# Substitutions in an antibody Fv against a bacterial MarR-family regulator

The target is a bacterial DNA-binding transcriptional regulator of the MarR family: MTRNDASHAALSDAEELGHEGRAGHEDHAMLKLWLRMLASTTQIEAEIRRRLRERFGISLARFDYMAQLHRYKDGLKMRVLSRYLMVTGGNVTGLTDELEREGMVARAPSPDDRRAWIVSLTPAGRRTFETMASEHEQWILEMFSGLDMKTVKQMHSQLGLLRVHVMRGEAGVEEG

The starting antibody Fv: VH: EVQLQESGPSLVKPSQTLSLTCSVTGVSITRMFANWIRKFPGNKFEYMGYIPLGAILFYNPSLKSRISFTRDTSKNQFYLKLNSVTTEDTATYYCAIYLFQIWGAGTTVTVSS VL: DVVMTQSPVSLPVSLGDQASISCRSSQSLLYNKRNTYLHWFLQKPGQSPKLLIYKVTDRLSGVPDRFSGSGSGTDFTFKISRVEAEDLGVYFCFQDTESPITFGGGTKLEIK

Structure prediction before any mutation:
Amino acid sequence: MTRNDASHAALSDAEELGHEGRAGHEDHAMLKLWLRMLASTTQIEAEIRRRLRERFGISLARFDYMAQLHRYKDGLKMRVLSRYLMVTGGNVTGLTDELEREGMVARAPSPDDRRAWIVSLTPAGRRTFETMASEHEQWILEMFSGLDMKTVKQMHSQLGLLRVHVMRGEAGVEEG
Amino acid sequence: EVQLQESGPSLVKPSQTLSLTCSVTGVSITRMFANWIRKFPGNKFEYMGYIPLGAILFYNPSLKSRISFTRDTSKNQFYLKLNSVTTEDTATYYCAIYLFQIWGAGTTVTVSS
Amino acid sequence: DVVMTQSPVSLPVSLGDQASISCRSSQSLLYNKRNTYLHWFLQKPGQSPKLLIYKVTDRLSGVPDRFSGSGSGTDFTFKISRVEAEDLGVYFCFQDTESPITFGGGTKLEIK
């Protein structure tokens, strides 16, 4: 995947919205912020995907899937896991089948709903993820190297406020 | 049908490096982890470790200083190297995928002067 | 390392008999509230190992229902309800609850 169809699309959208010439400096500050966030996260994600492929032969989707299960040693219902992942067309069943075949996850019936499955990491899956997560953390430290801690803390705080603000807007719209 | 076959020398001298190949047919190894296991005389199995492309994800700590794993996805092969072998490394060596669900036939390696 | 102890070392049987193999671990193999990673496989002479039972009780696809597993904690049992000639070989337990993976010493199932 190229550096990004999303980055390219975002730039095209900014050009359409800039029909007022130089209007983007004040009247479009929110859109400019969004486009910069999009570009930054896209670049970071692309580098993570590249390193996961090169080091471990694993997709970001499989890494994120295992990360969610790592947080919950006793497992998650597949429906809950799908909701957490924000992934790839809802291919949770396919990822579960692959990882189970490889011995990385196990399914068990839910005690409170016999038609539901609980998925958890096996010991092998947990060891695999912890090794990859350790290197992944070092990649993040490397990519953010050179930023002072005050800047990092400010960005973290402001992004947290943004999440709360967006969630309030969604509360006024059907959550689906 | 998925199949695994180990290959390499049947005799290795002490202090040399043992190099083994696991060839896989019927499935691409690009998304899987190979396990290496060995069986000593007397029916004693020892788990050696597993690896994706270019990195060891887990290995038996008793082998830490001597073992390395690699793979070549274009040849659909996994590789094991074990340095500084002794007669105690005499064993039948297996590769397995899907954890332990599919095993190769094994290759017997004798370490002797 | 978790020590896995199998008994008996050799189990002579007649065809049609029930066979029972014990596997004990030096510590509990309970991994979480739902899972115990204790497994069984068979190796016949000159053949590749074949996994039979996963997580104490779960038969792999194609494994006959005359094979069963049970147990919990540190004590596990593998049973064959009616031994057939194709069942002869060496049976092994192993555990993946704790790292590293460790194996039992094997139980040879053979004809009297």

The site includes the target's helical residues E54–F56, R101–E102 and P123–M132, strand residues around A106 and S120, and the K73–D74 loop. Numbering is sequential along each chain, with no antibody numbering scheme. All structures and binding effects here are computed, not measured.

## Heavy-chain Y50E

The starting design is the first lead. Its heavy-chain Y50, in CDR-H2, hydrogen-bonds to target T128 and the backbone of A124 and T128. What happens with glutamate here?

Result: The modelled interface improves, and this variant becomes the current lead. E50 trades those bonds for a salt bridge with target R127, while heavy-chain L53 gains packing on target M132. Pairing an acid with the arginine probably outweighs the lost bonds.

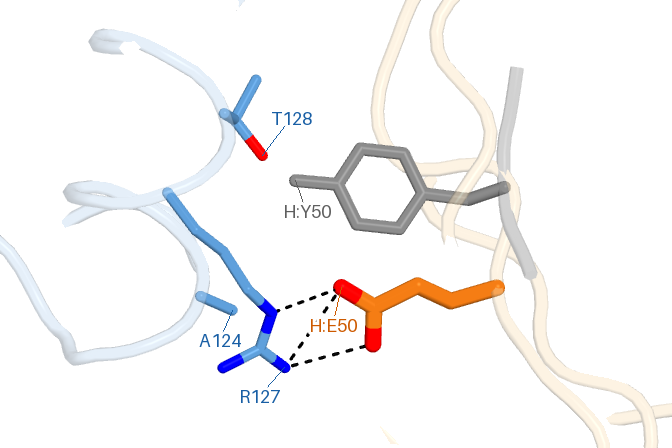
Heavy-chain Y50E with target A124, R127 and T128; the old side chain is gray, the new one orange and the target's residues blue. The close-ups each come from a single predicted structure, whose polar contacts are dashed; the text follows the consensus of the predictions, so the two can differ.

## Heavy-chain G54K

Heavy-chain G54, also in CDR-H2, only grazes target R55 and F56. How does a lysine fare?

Result: The substitution is expected to enhance affinity and is carried forward. K54 hydrogen-bonds to the backbone of target E54 and packs against F56. Its length likely lets it reach surface that glycine leaves unused.

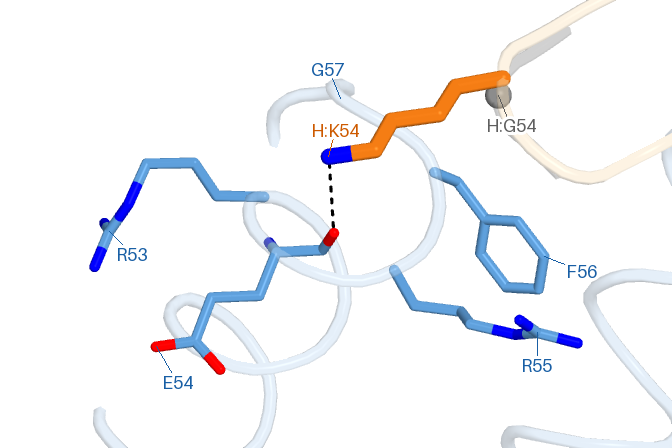
Heavy-chain G54K beside target E54, R55 and F56.

## Light-chain K33H

Light-chain K33, in CDR-L1, meets target D74 through a salt bridge, packing and a backbone hydrogen bond. What does histidine do in its place?

Result: It is predicted to weaken binding, so K33 stays. H33 makes only a hydrogen bond with D74, and light-chain Y31 and N32 lose packing on the same target loop. The shorter, mostly neutral ring seems to fit this acidic spot less well.

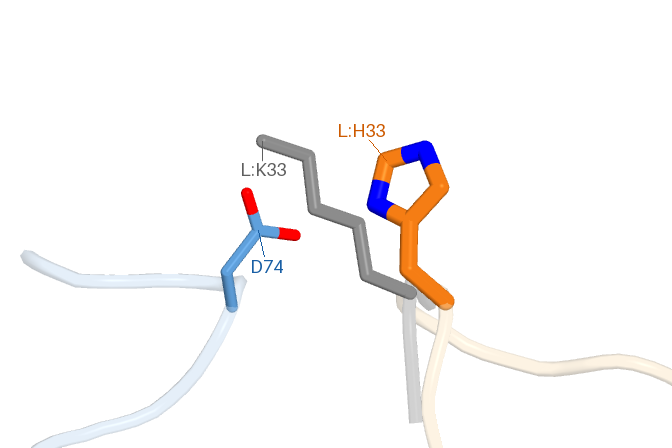
Light-chain K33H beside target D74.

## Light-chain R34Y, T97L and S99T

Light-chain R34, in CDR-L1, rests on target A108, P111 and I118. In CDR-L3, T97 skims target P123 and S99 skims target R127. What follows from changing all three?

Result: Predicted binding is improved, and the variant becomes the current lead. Y34 covers the same nonpolar patch, L97 packs on P123 and T99 on R127. Light-chain Y31 gains a hydrogen bond to the target's L121 backbone, although light-chain K33 loses its salt bridge. Better nonpolar contact is a plausible cause, but no single substitution can take the credit.

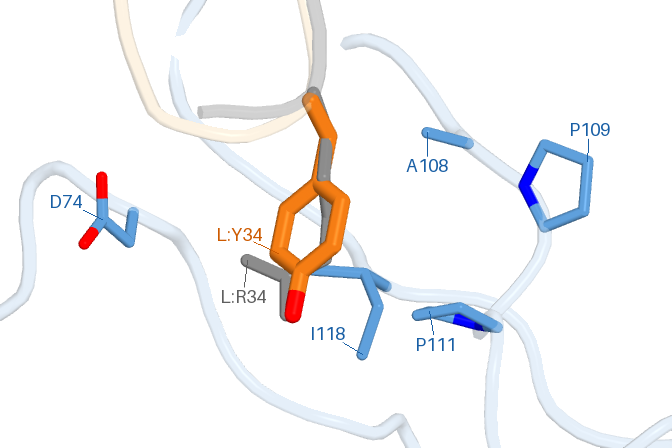
Light-chain R34Y with target D74, A108, P111 and I118.

## Heavy-chain R31H and M32F with light-chain D96T

In the current lead, heavy-chain R31 of CDR-H1 forms a salt bridge with target E102 but lies near the like charge of target R62. Heavy-chain M32 has no lasting contact, and light-chain D96 only brushes target P123 and R127. How does this combination compare?

Result: Predicted binding is essentially unchanged, and the current lead stands. None of the new residues makes firm contact. Losing an attraction and a repulsion together at heavy-chain position 31 may roughly cancel out.

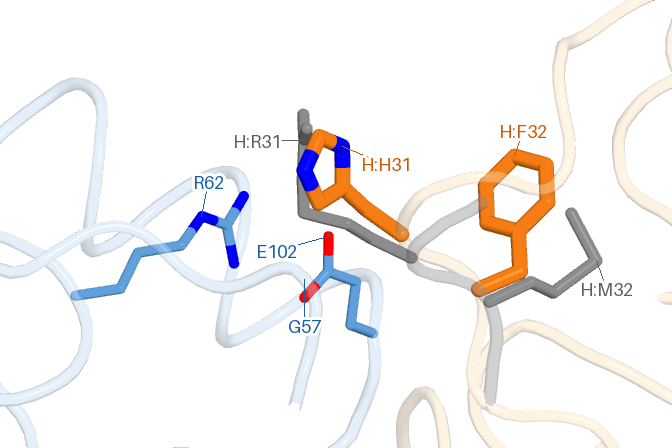
Heavy-chain R31H and M32F with target G57, R62 and E102.

## Heavy-chain T30A, M32F and L99A

Heavy-chain T30 and M32 have no consistent target contact, while L99, in CDR-H3, lies against target G103. What is the effect of these three substitutions?

Result: Together they are predicted to be tolerated, without displacing the current lead. A30 stays clear of the target, F32 packs on target E102, and A99 hardly reaches G103. The gain and loss may offset each other, or both may be minor.

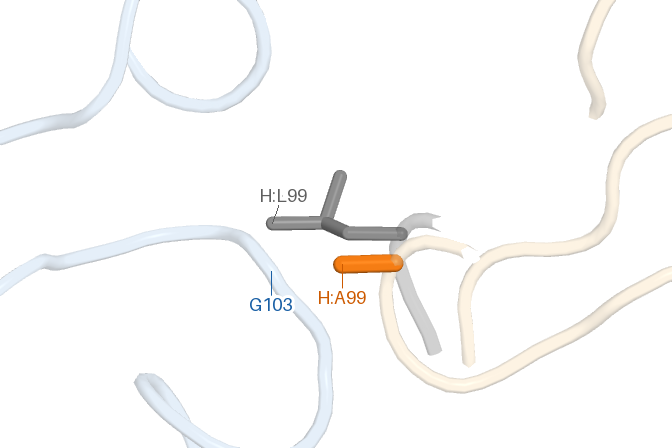
Heavy-chain L99A beside target G103.

## Light-chain Y34W

Light-chain Y34 sits on target A108, P111 and I118. What does a larger ring do?

Result: Expected affinity is about the same, so Y34 remains. W34 covers the same patch and adds a hydrogen bond to the target's D74 backbone, while light-chain L97 loses its packing on target P123. Either aromatic ring appears to suit this surface.

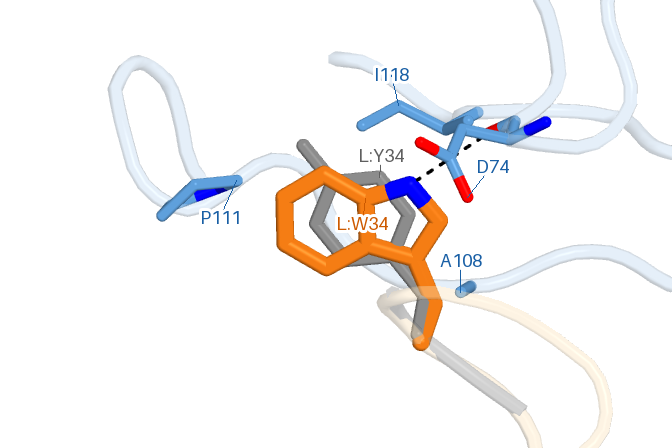
Light-chain Y34W with target D74, A108, P111 and I118.

## Light-chain D96T

Light-chain D96 forms a salt bridge with target R127 in the starting design, but in the current lead only brushes R127 and P123. What happens when it alone becomes threonine?

Result: The modelled interface neither improves nor deteriorates, and D96 is kept. T96 makes only glancing contact with P123. With heavy-chain E50 paired to R127, this second acid probably has little to do.

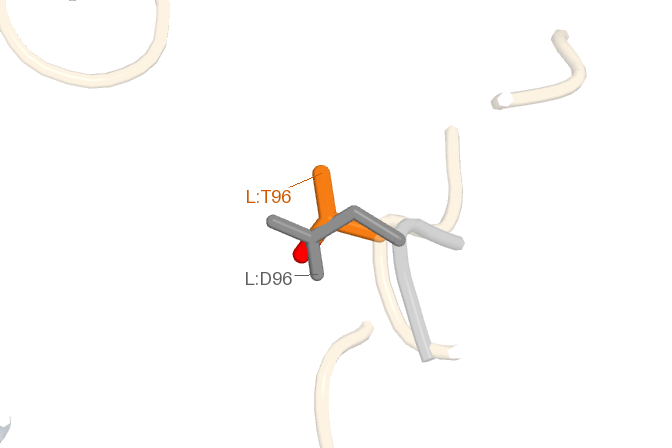
Light-chain D96T, with no target residue near enough to be drawn.

## Heavy-chain I56P

Heavy-chain I56, in CDR-H2, packs against target F56, T131 and M132. How does proline behave here?

Result: The substitution is predicted to be damaging and is dropped. P56 has no lasting contact with the target. Heavy-chain L53 also loses target M132, and heavy-chain F58 loses target R127. Proline removes a branched hydrophobic side chain and constrains the backbone, which probably unsettles the loop's packing more widely.

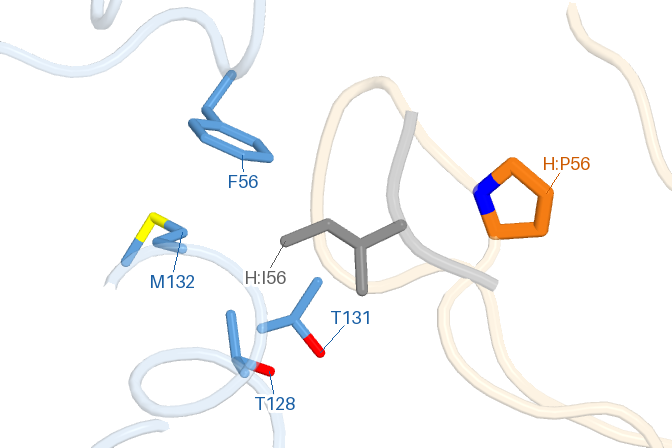
Heavy-chain I56P with target F56, T128, T131 and M132.

## Heavy-chain R31D

Heavy-chain R31 pairs with target E102 while lying close to target R62. What does reversing its charge do?

Result: Predicted binding is much as before, and R31 stays. D31 scarcely touches target G57 and E102. With both an acid and a base nearby, neither charge seems to have an advantage.

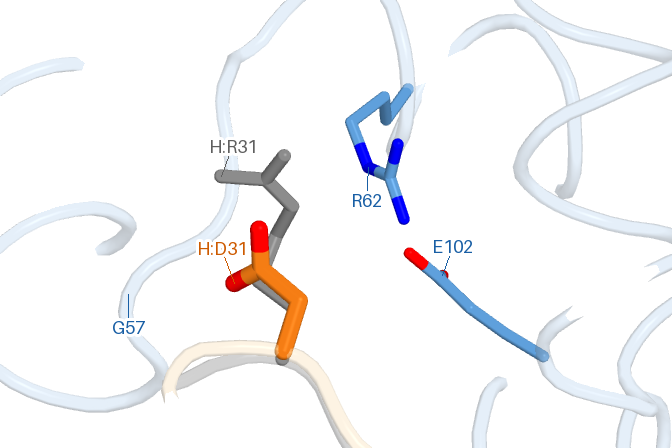
Heavy-chain R31D with target G57, R62 and E102.

## Heavy-chain R31H

How does histidine fare as the only substitution, replacing heavy-chain R31 between target E102 and R62?

Result: It is predicted to be tolerated, and the current lead is retained. H31 hydrogen-bonds to the backbone of target G57, giving up both charge interactions. The exchange appears to be about even.

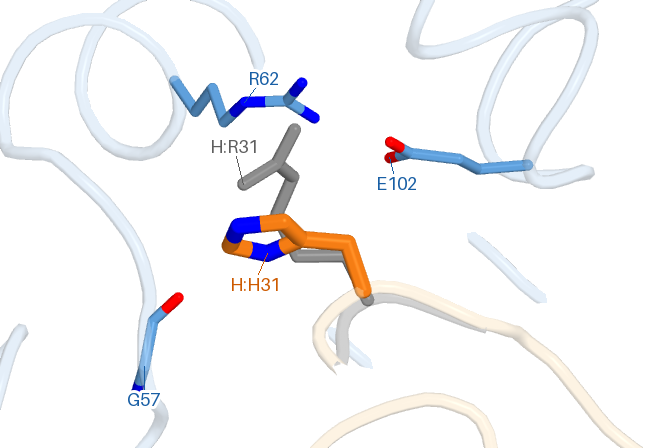
Heavy-chain R31H with target G57, R62 and E102.

## Light-chain L97A

Light-chain L97 packs on target P123. What follows from trimming it to alanine?

Result: Expected affinity holds level, and L97 is kept. A97 only skims P123, and light-chain T99 loses its packing on target R127. Several other variants also lose the L97 contact at no net cost, which suggests it contributes little.

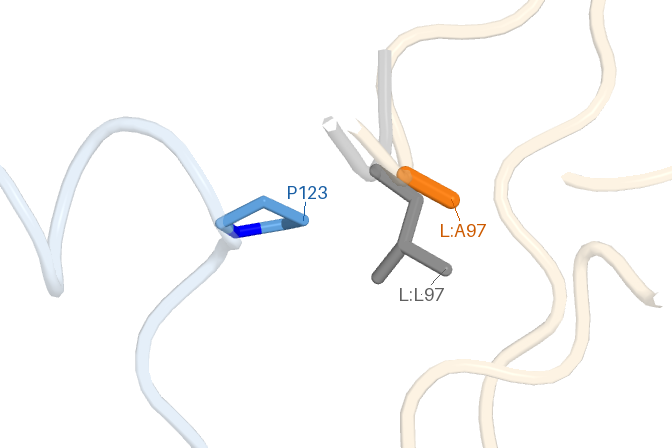
Light-chain L97A beside target P123.

## Heavy-chain L53V

Heavy-chain L53, in CDR-H2, lies against target T128 and M132. What does the shorter valine do?

Result: Predicted binding is unchanged, so the current lead stands. V53 keeps T128 but no longer reaches M132. That contact may be dispensable because heavy-chain I56 also covers the methionine.

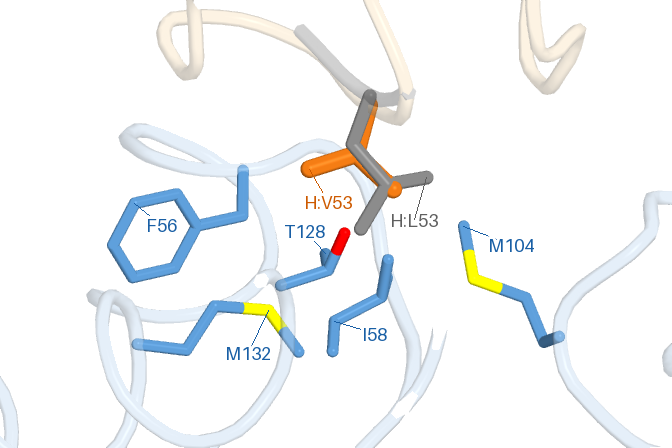
Heavy-chain L53V with target F56, M104, T128 and M132.

## Heavy-chain R31K and I56V with light-chain D96T

Heavy-chain R31 pairs with target E102, heavy-chain I56 packs on target F56, T131 and M132, and light-chain D96 grazes target P123 and R127. How does this set compare?

Result: The modelled interface is about as good, and the variant is not adopted. K31 and T96 make only faint contact, while V56 packs on target F56, T128 and T131. Unlike proline, valine seems to preserve the hydrophobic fit, though it is not tested alone.

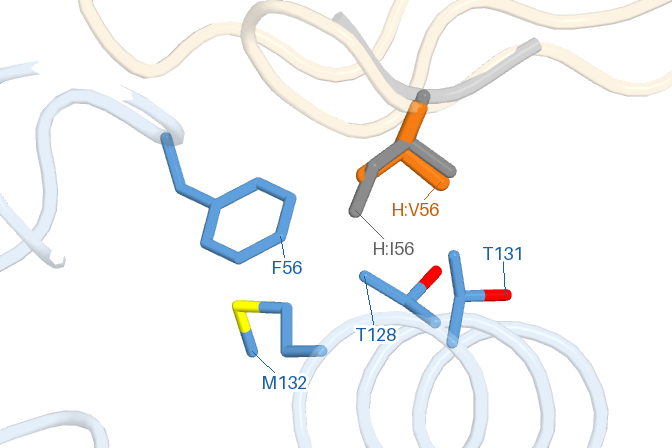
Heavy-chain I56V with target F56, T128, T131 and M132.

## Heavy-chain R31Q

What happens when neutral glutamine replaces heavy-chain R31, partner of target E102 and neighbor of target R62?

Result: No real shift in affinity is expected, and R31 remains. Q31 hydrogen-bonds to the backbone of target G57. Basic, acidic and neutral residues all fare alike here, suggesting that the position adds little net binding.

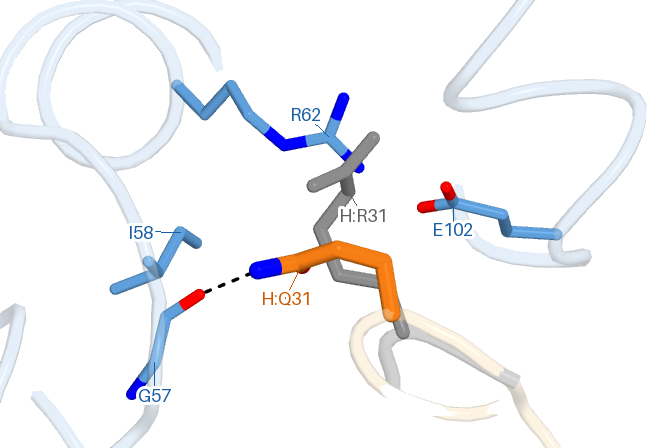
Heavy-chain R31Q with target G57, R62 and E102.

## The final design

The best design carries heavy-chain Y50E and G54K with light-chain R34Y, T97L and S99T. Its predicted binding is far better than that of the starting design, and its interface is modelled with confidence.

Final sequence: VH: EVQLQESGPSLVKPSQTLSLTCSVTGVSITRMFANWIRKFPGNKFEYMGEIPLKAILFYNPSLKSRISFTRDTSKNQFYLKLNSVTTEDTATYYCAIYLFQIWGAGTTVTVSS VL: DVVMTQSPVSLPVSLGDQASISCRSSQSLLYNKYNTYLHWFLQKPGQSPKLLIYKVTDRLSGVPDRFSGSGSGTDFTFKISRVEAEDLGVYFCFQDLETPITFGGGTKLEIK

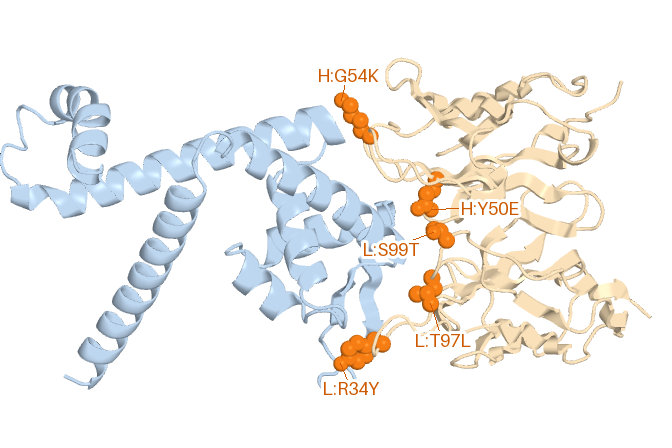
The final complex, with the target pale blue, the binder pale orange and the side chains that differ from the start as orange spheres.

## What this target wants from a binder

The predictions give the clearest role to CDR-H2. They favor an acid at heavy-chain 50 to pair with target R127, lysine at heavy-chain 54 to reach target F56 and the E54 backbone, and a branched hydrophobic residue at heavy-chain 56 against target F56 and T131.

In CDR-L1, they favor lysine at light-chain 33 beside target D74. Tyrosine or tryptophan at light-chain 34 suits the target's A108, P111 and I118 patch, although the predicted gain over arginine comes only alongside two CDR-L3 substitutions.

Heavy-chain 31 and 53 and light-chain 96 and 97 accept the alternatives tried, with no predicted benefit. The substitutions that the predictions advise against are proline at heavy-chain 56 and histidine at light-chain 33, both of which also cost neighboring residues their contacts.